The site on the Sphingomonas DUF4174 domain-containing protein posed a mixed chemical problem. A tryptophan, methionines and prolines lay among charged, mostly basic residues, largely on loops, so a partner had to cover nonpolar surface while accommodating the polar groups around it.

Target sequence: MPPAPPATATAPASVAAMRWHKRVLLISASDADDPRLVEQRGMLQAWRTGAEDRDLVVIEILGERVIGAGDGAGALRRRYRLPASGFGVALVGKDGGVKLRRSRPVDAAMLAETIDAMPMRRAGGR

Starting design, an 85-residue helical minibinder: SKSFEERAELFYYILVAPEKVSKKKIKKAINSFPEKNIKLFLEIIPELSPTEKQIKRLLKYLKKNDKKVYKKFKKLLKIAKEYYQ

In silico complex, binder last:
């Protein structure tokens, strides 16, 4: 007898569950007061529509806390090679692969340029 | 349409429990995505959101049970990964 279809989840989704649907920007910092995190947040707020148009979800890893996904902080840092302390950012494509990694904030122009070079974008998709 | 929904449902069962689906059905389902029908396969992928574990399990099953279908499925996955960046 075949298994039942998957049930609707009510908990925050893992980054792995976003595969095929979303691009993910992972931002790792030691705490919420890191000036690089503050700068990165400001850039993303100013570019909200651009991120939404590109199916880009922002996940923050602040010390042991994760905002925007159900994953553990240590697991995400290990999986995406983000620093244990200090600031790091990684862009993960819909295929689950890391497309860009930086130790400083990444502005909207660089994010858009990276994403818009992807085959789906060049073909007119999201 | 009935074709998309029926294909997606069968492919879901193949992903979650390939050993409980007949080998003939699995072969027919995977072979139904030729070069002309790759668009349909690309549309099914986000609908089913296959996990890394499901994909690895199906690849392992196919490699053991039908190497031709295994090679076909690997090619389809490569196309999907190239498209969904």
């Amino acid at each position: 007898m075949p298994p039942a279809p998957p049930a609707t989840a009510t908990a925050p989704a893992s980054v792995a569950a976003m595969r095929w649907h979303k691009r993910v920007l992972l931002i790792s910092a030691s705490d919420a007061d890191d000036p690089r995190l503050v700068e990165q947040r400001g850039m993303l707020q100013a570019w909200r529509t651009g991120a939404e148009d590109r199916d880009l979800v922002v996940i923050e890893i602040l010390g042991e806390r994760v905002i925007g996904a159900g994953d553990g902080a240590g697991a995400l840092r290990r999986r995406y090679r983000l620093p244990a302390s200090g600031f790091g950012v990684a862009l993960v494509g819909k295929d689950g692969g890391v497309k860009l990694r930086r130790s400083r904030p990444v502005d909207a122009a660089m994010l858009a340029e990276t994403i818009d070079a992807m085959p789906m974008r060049r073909a007119g998709g999201r | 349409s009935k074709s998309f929904e029926e294909r997606a449902e069968l492919f879901y069962y193949i992903l979650v429990a390939p050993e409980k689906v007949s080998k003939k059905k699995i072969k027919k389902a995977i072979n139904s995505f030729p070069e002309k029908n790759i668009k349909l396969f690309l549309e099914i992928i986000p609908e089913l959101s296959p996990t890394e574990k499901q994909i690895k399990r199906l690849l392992k099953y196919l490699k053991k049970n039908d190497k031709k279908v295994y090679k076909k499925f690997k090619k389809l996955l490569k196309i999907a990964k190239e498209y969904y960046q």

All structures and binding outcomes here were predicted computationally, and none was measured. A script chose the edits and applied them to the working design, the best one found up to that point. Edited positions always belong to the binder.

## Variant 1: Tyr12→Val/Glu52→Thr/Tyr84→Glu

Tyr84, in helix 5, lay against the target's Trp20, Lys94 and Met120 and shared a backbone hydrogen bond with its Asp95. Tyr12 in helix 1 only grazed target Pro3, as Glu52 in helix 4 did target Arg19 and Arg79. When these edits were introduced, predicted affinity fell sharply. No reliable binding arrangement emerged. Replacing a well-packed ring with a carboxylate was a plausible cause, although the three effects could not be separated.

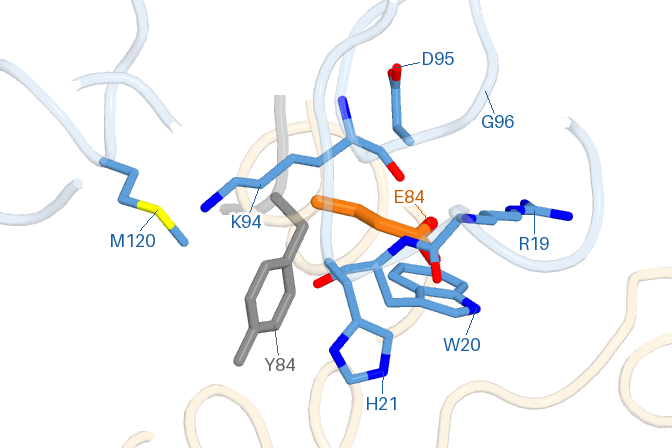
Tyr84→Glu is overlaid on the earlier pose near target Trp20, Lys94, Asp95 and Met120, with the old side chain gray, the new one orange and target residues blue. Each close-up shows one of several predicted models, with close polar atoms joined by dashes; the description keeps to bonds found in a majority of the models.

## Variant 2: Ile45→Leu/Glu82→Leu/Gln85→Val

Ile45 in helix 3 rested on target Trp20, and Glu82 in helix 5 brushed target Pro119. The terminal Gln85 hydrogen-bonded through its backbone to target Arg23 and contacted target Lys99, Met118 and Pro119. The edits made predicted binding much weaker. The binder could no longer be placed with confidence. Valine may have been too short to span glutamine's contacts, but either leucine could also have contributed.

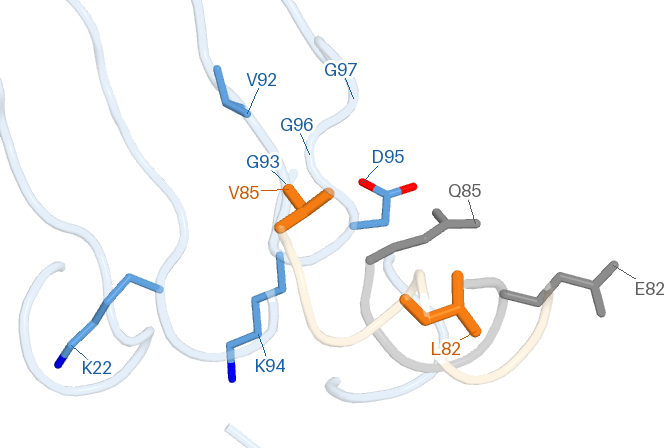
Gln85→Val and Glu82→Leu are overlaid on the earlier pose near target Gly93, Lys94 and Asp95.

## Variant 3: Tyr83→Trp

Tyr83, in helix 5, sat against target Met120. Tryptophan rendered the binder more potent in predicted binding, and this variant became the working design. Trp83 kept the Met120 contact and also reached target Ala123. Its larger ring system probably covered more of this nonpolar helical patch.

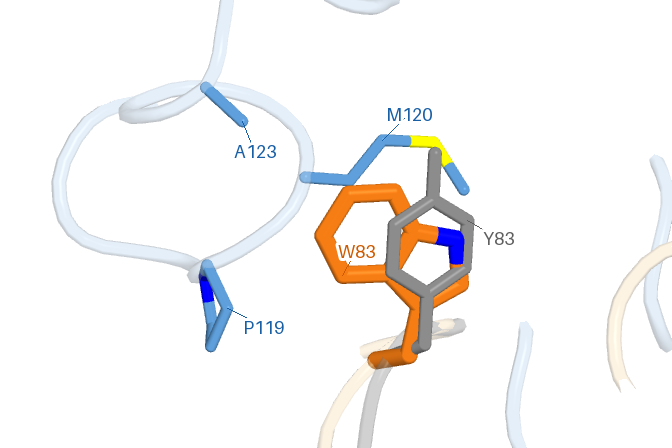
Tyr83→Trp is shown with target Pro119, Met120 and Ala123.

## Variant 4: Glu82→Trp

The neighboring Glu82 made only glancing contact with target Pro119. With tryptophan here, computed affinity was far down. The model found no dependable complex. The slight original contact offered little explanation, though the bulky indole may have been hard to fit at the interface edge.

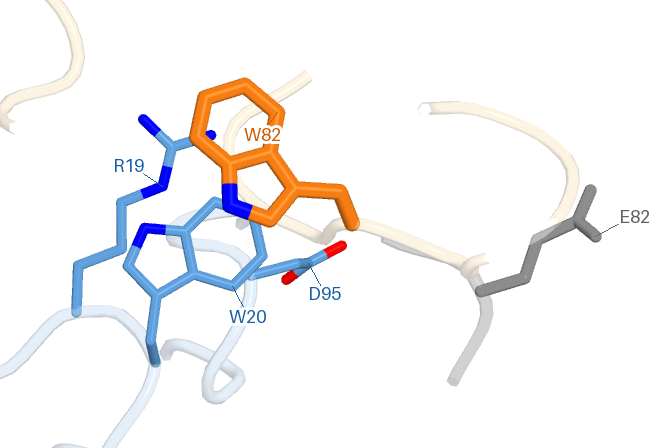
Glu82→Trp is overlaid on the earlier pose with target Arg19, Trp20 and Asp95.

## Variant 5: Tyr12→Trp/Ser49→Tyr/Pro50→Gln

In the working design, Tyr12 contacted target Pro3 and Ala4 and hydrogen-bonded to the latter's backbone. In the loop after helix 3, Ser49 hydrogen-bonded to target His21, while Pro50 met target Trp20 through both packing and a backbone hydrogen bond. As a result of the edits, much of the predicted affinity was lost. The binder's placement became uncertain. Larger side chains and the loss of proline's rigidity may have disrupted the loop, although Trp12 could not be excluded as a cause.

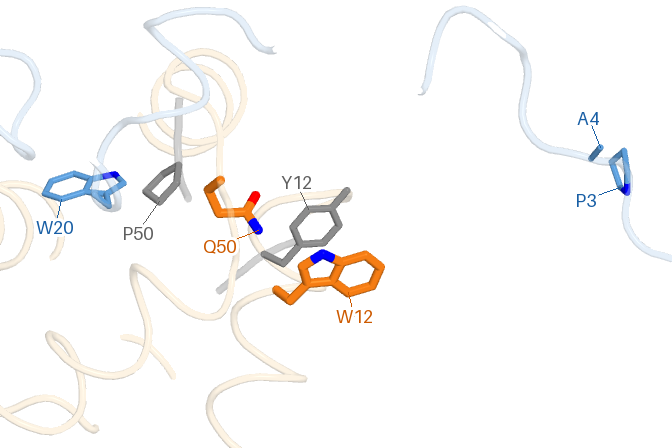
Tyr12→Trp and Pro50→Gln are shown with target Pro3, Ala4 and Trp20.

## Variant 6: Trp83→Ala

Trp83 covered target Met120 and Ala123. Trimming it to alanine was strongly unfavorable for modelled binding. No credible docking remained. A methyl group presumably could not reach across the patch, and the order of tryptophan, then tyrosine, then alanine suggested that this position rewarded broad aromatic surface.

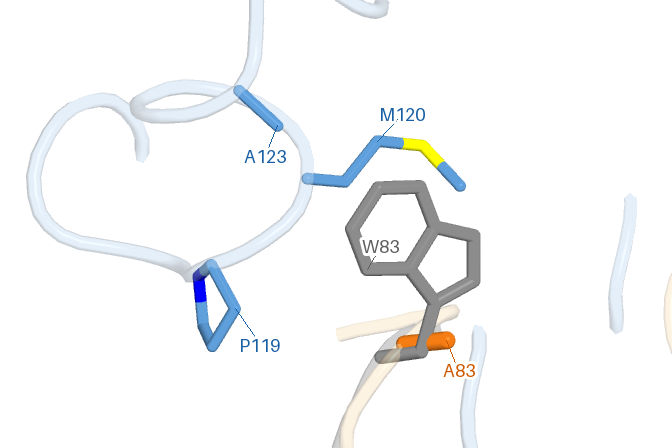
Trp83→Ala is shown beside target Pro119, Met120 and Ala123.

## Variant 7: Val16→Ile

Val16, in helix 1, had no persistent contact with the target. When isoleucine took its place, predicted affinity held about level, and the edit was not retained. Ile16 likewise made no lasting contact, so the extra carbon probably had little bearing on the interface.

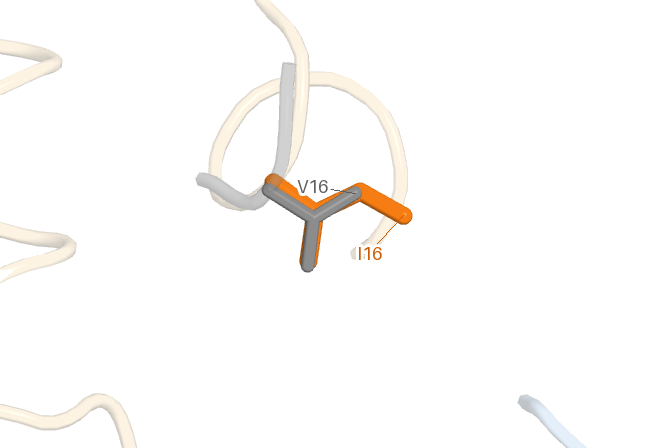
Val16→Ile is shown with no target residue near enough to draw.

## Variant 8: Glu52→Ile

In the working design, Glu52 formed a salt bridge with target Arg79. Isoleucine made computed binding far weaker. The prediction did not settle on a bound arrangement. An uncharged side chain cannot form that ion pair, which suggested that the bridge helped position helix 4.

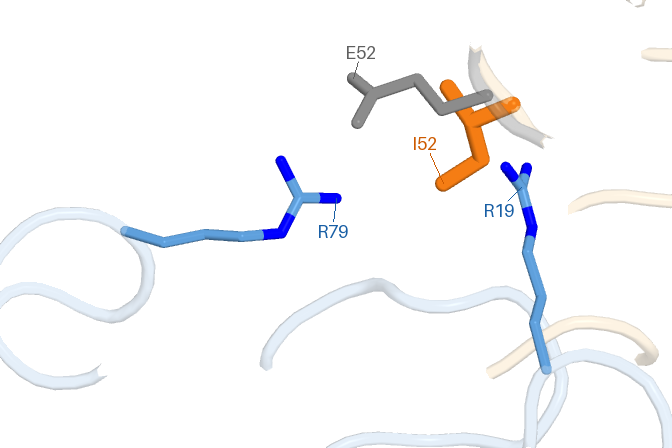
Glu52→Ile is overlaid on the earlier pose near target Arg19 and Arg79.

## Variant 9: Ile45→Ala

Ile45 pressed against target Trp20. Alanine rendered the design a much less potent binder in the prediction. No trustworthy pose was obtained. Removing three carbons probably left a gap beside the indole, pointing to a need for nonpolar bulk here.

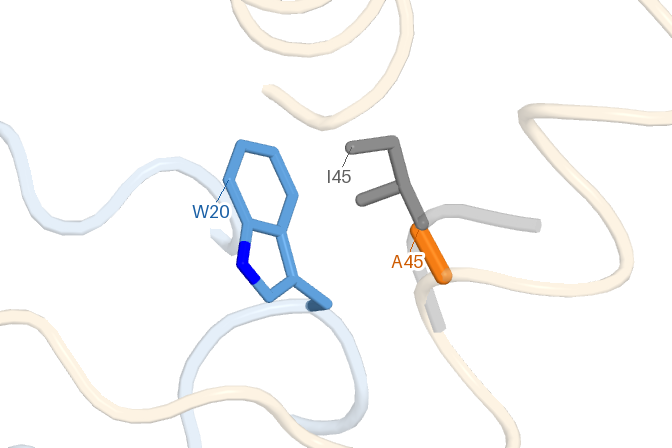
Ile45→Ala is shown beside target Trp20.

## Variant 10: Ile44→Leu/Glu82→Ile

Ile44, in helix 3, made no consistent target contact, and Glu82 skimmed target Pro119. Predicted affinity went up, and both edits joined Trp83 in the working design. Leu44 still lacked a steady partner and Ile82 still only skimmed Pro119, so the contacts did not explain the gain, and neither edit could be credited alone. The result did suggest that position 82 did not require a negative charge.

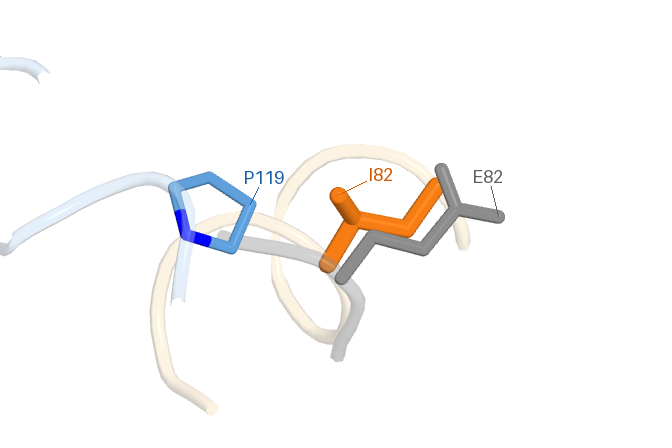
Glu82→Ile is shown beside target Pro119.

## Variant 11: Ser49→Glu/Pro50→Met/Ala80→Lys

Ser49 and Pro50 engaged target His21 and Trp20, respectively, while Ala80 in helix 5 lightly touched that same tryptophan. As a result of these edits, expected affinity dropped steeply. The complex could not be modelled reliably. This second setback on replacing the serine and proline was consistent with a closely fitted loop, though a long, charged lysine near Trp20 may also have interfered.

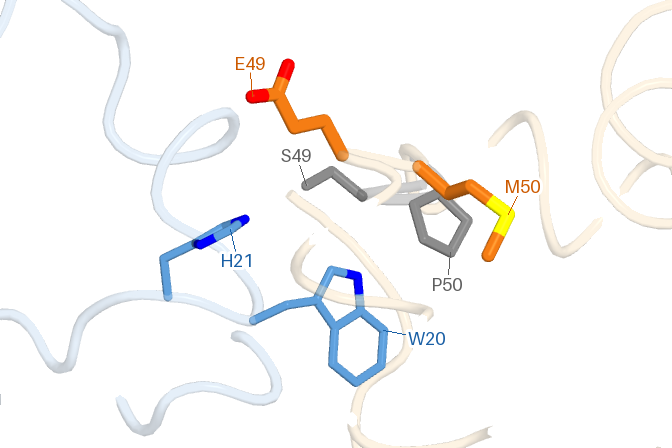
Ser49→Glu and Pro50→Met are overlaid on the earlier pose at target Trp20 and His21.

## Variant 12: Pro46→Lys/Lys81→Arg/Tyr84→Phe

The backbone of Pro46, in helix 3, hydrogen-bonded to target His21, and Lys81, in helix 5, lay near the similarly charged target Arg19. Tyr84 nestled among target Trp20, Lys94 and Met120, with backbone hydrogen bonds to Lys94 and Asp95. The combined effect was highly unfavorable for predicted binding. No convincing placement survived. Altered backbone geometry at 46, a larger cation at 81 and the missing hydroxyl at 84 were all possible causes.

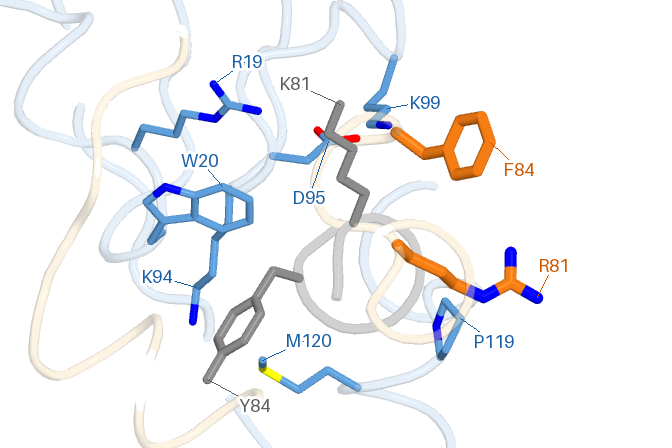
Tyr84→Phe and Lys81→Arg are overlaid on the earlier pose near target Arg19, Trp20, Lys94, Asp95 and Met120.

## Variant 13: Glu47→Ile

Glu47, in helix 3, had no stable partner on the target. When isoleucine was put there, predicted affinity fell a long way. The binder's position became indeterminate, a result that the contacts did not account for.

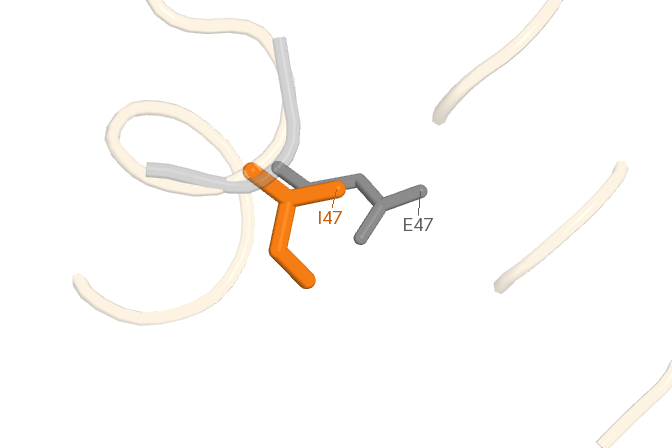
Glu47→Ile is overlaid on the earlier pose, with no target residue close enough to draw.

## Variant 14: Val16→Ile/Glu47→Ile/Leu59→Lys

Val16, Glu47 and the helix 4 residue Leu59 all lacked sustained target contacts. Together the edits made predicted binding stronger, and all three entered the working design. Ile47 now lay against target Pro2, a reasonable nonpolar pairing, while Ile16 and Lys59 formed no regular contacts. Because Ile47 alone had been strongly detrimental and Ile16 alone neutral in an earlier design, the gain appeared to depend on context. Lys59 was never tested separately.

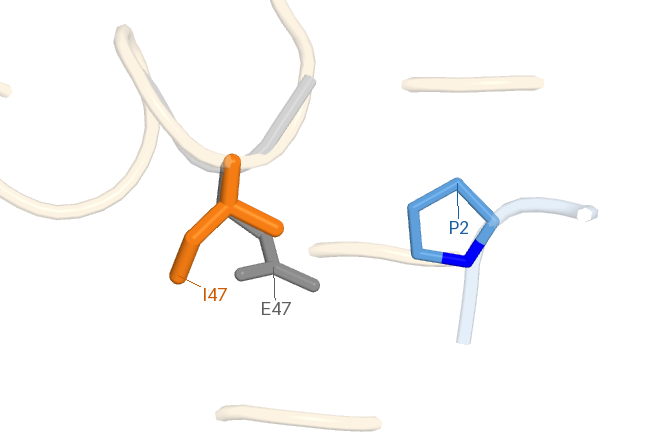
Glu47→Ile is shown beside target Pro2, with the previous binder overlaid on the new pose.

## Variant 15: Ser49→Asp/Lys81→Asn/Ile82→Phe

Ser49 hydrogen-bonded to target His21, Lys81 leaned on target Asp95 near Arg19, and Ile82 grazed target Pro119. The edits rendered the binder far less potent in modelled binding. Its pose shifted, and none of the new residues held a steady contact. Tyr12 also lost its packing on target Pro3, and Pro46 its hydrogen bond to His21. Losing the serine's bond may have loosened the fit, and Phe82 may have been too bulky, as suspected for tryptophan there.

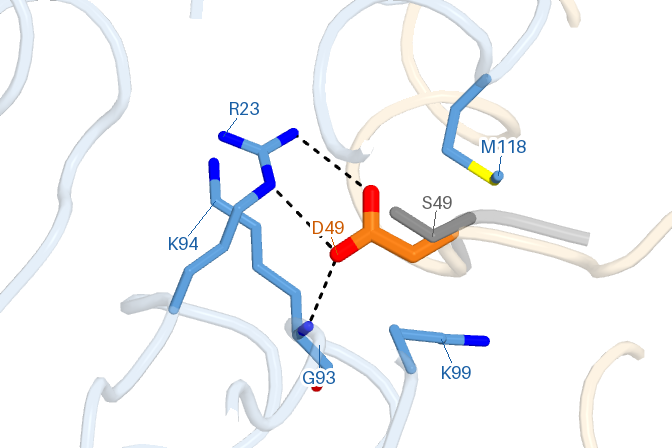
Ser49→Asp is shown with target Arg23, Lys94, Lys99 and Met118, with the previous binder overlaid on the new pose.

## Variant 16: Glu9→Met/Lys81→Tyr

Glu9, in helix 1, just reached target Met1, while Lys81 contacted target Asp95 close to the positive charge of target Arg19. Computed affinity was essentially flat, and neither edit was kept. Met9 had no lasting contact, whereas Tyr81 hydrogen-bonded to Arg19 and lay against target Trp20 and Asp95. These added contacts and the removal of a like-charge pairing brought no net gain, perhaps because losing lysine's attraction to Asp95, or the edit at position 9, offset them.

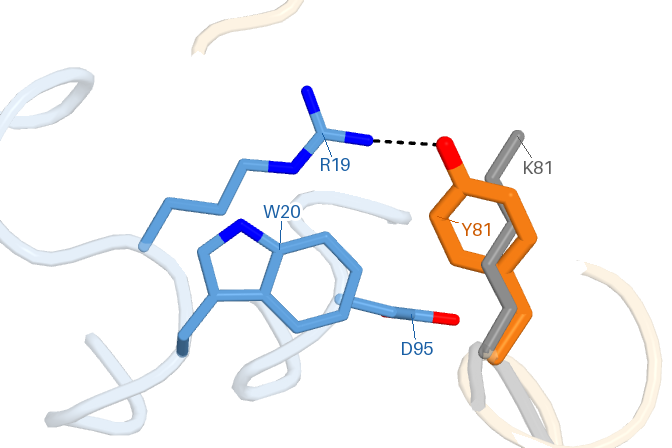
Lys81→Tyr is shown with target Arg19, Trp20 and Asp95.

## The resulting design and the target's preferences

Variant 14 was the best design overall, with far better predicted binding than the start. It carried Val16→Ile/Ile44→Leu/Glu47→Ile/Leu59→Lys/Glu82→Ile/Tyr83→Trp.

Final sequence: SKSFEERAELFYYILIAPEKVSKKKIKKAINSFPEKNIKLFLELIPILSPTEKQIKRLKKYLKKNDKKVYKKFKKLLKIAKIWYQ

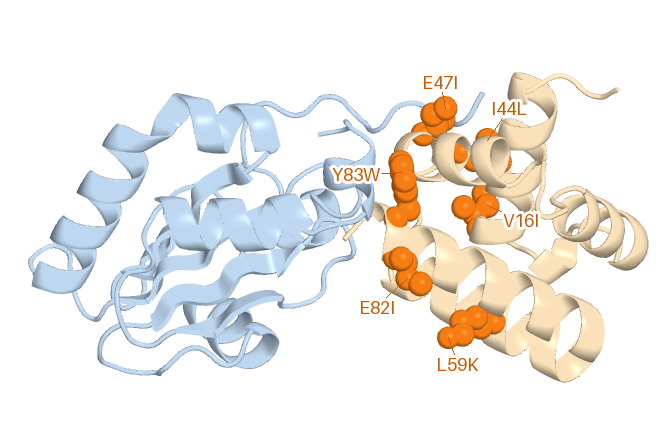
The final complex is shown with the target pale blue, the binder pale orange and side chains that differ from the start as orange spheres.

The predictions favored nonpolar packing around target Trp20 and Met120, supported by specific polar contacts. Single edits gave the clearest preferences: a large aromatic at binder position 83 over target Met120 and Ala123, a substantial aliphatic side chain at 45 against Trp20, and an acid at 52 opposite target Arg79.

The predictions also favored keeping the binder's Pro46, Ser49 and Pro50 along target Trp20 and His21, its Tyr84 among target Trp20, Lys94 and Met120, its Gln85 by target Arg23, Lys99 and Met118, and its Tyr12 on the target's N-terminal prolines. That evidence was less direct, because these residues were only changed in combinations. Isoleucine at 47, against target Pro2, was favored only alongside Ile16 and Lys59. The changes to avoid, by these predictions, were truncating 45 or 83, making 52 nonpolar, placing a bulky aromatic at 82 and, less certainly, replacing the compact serine and proline of the loop.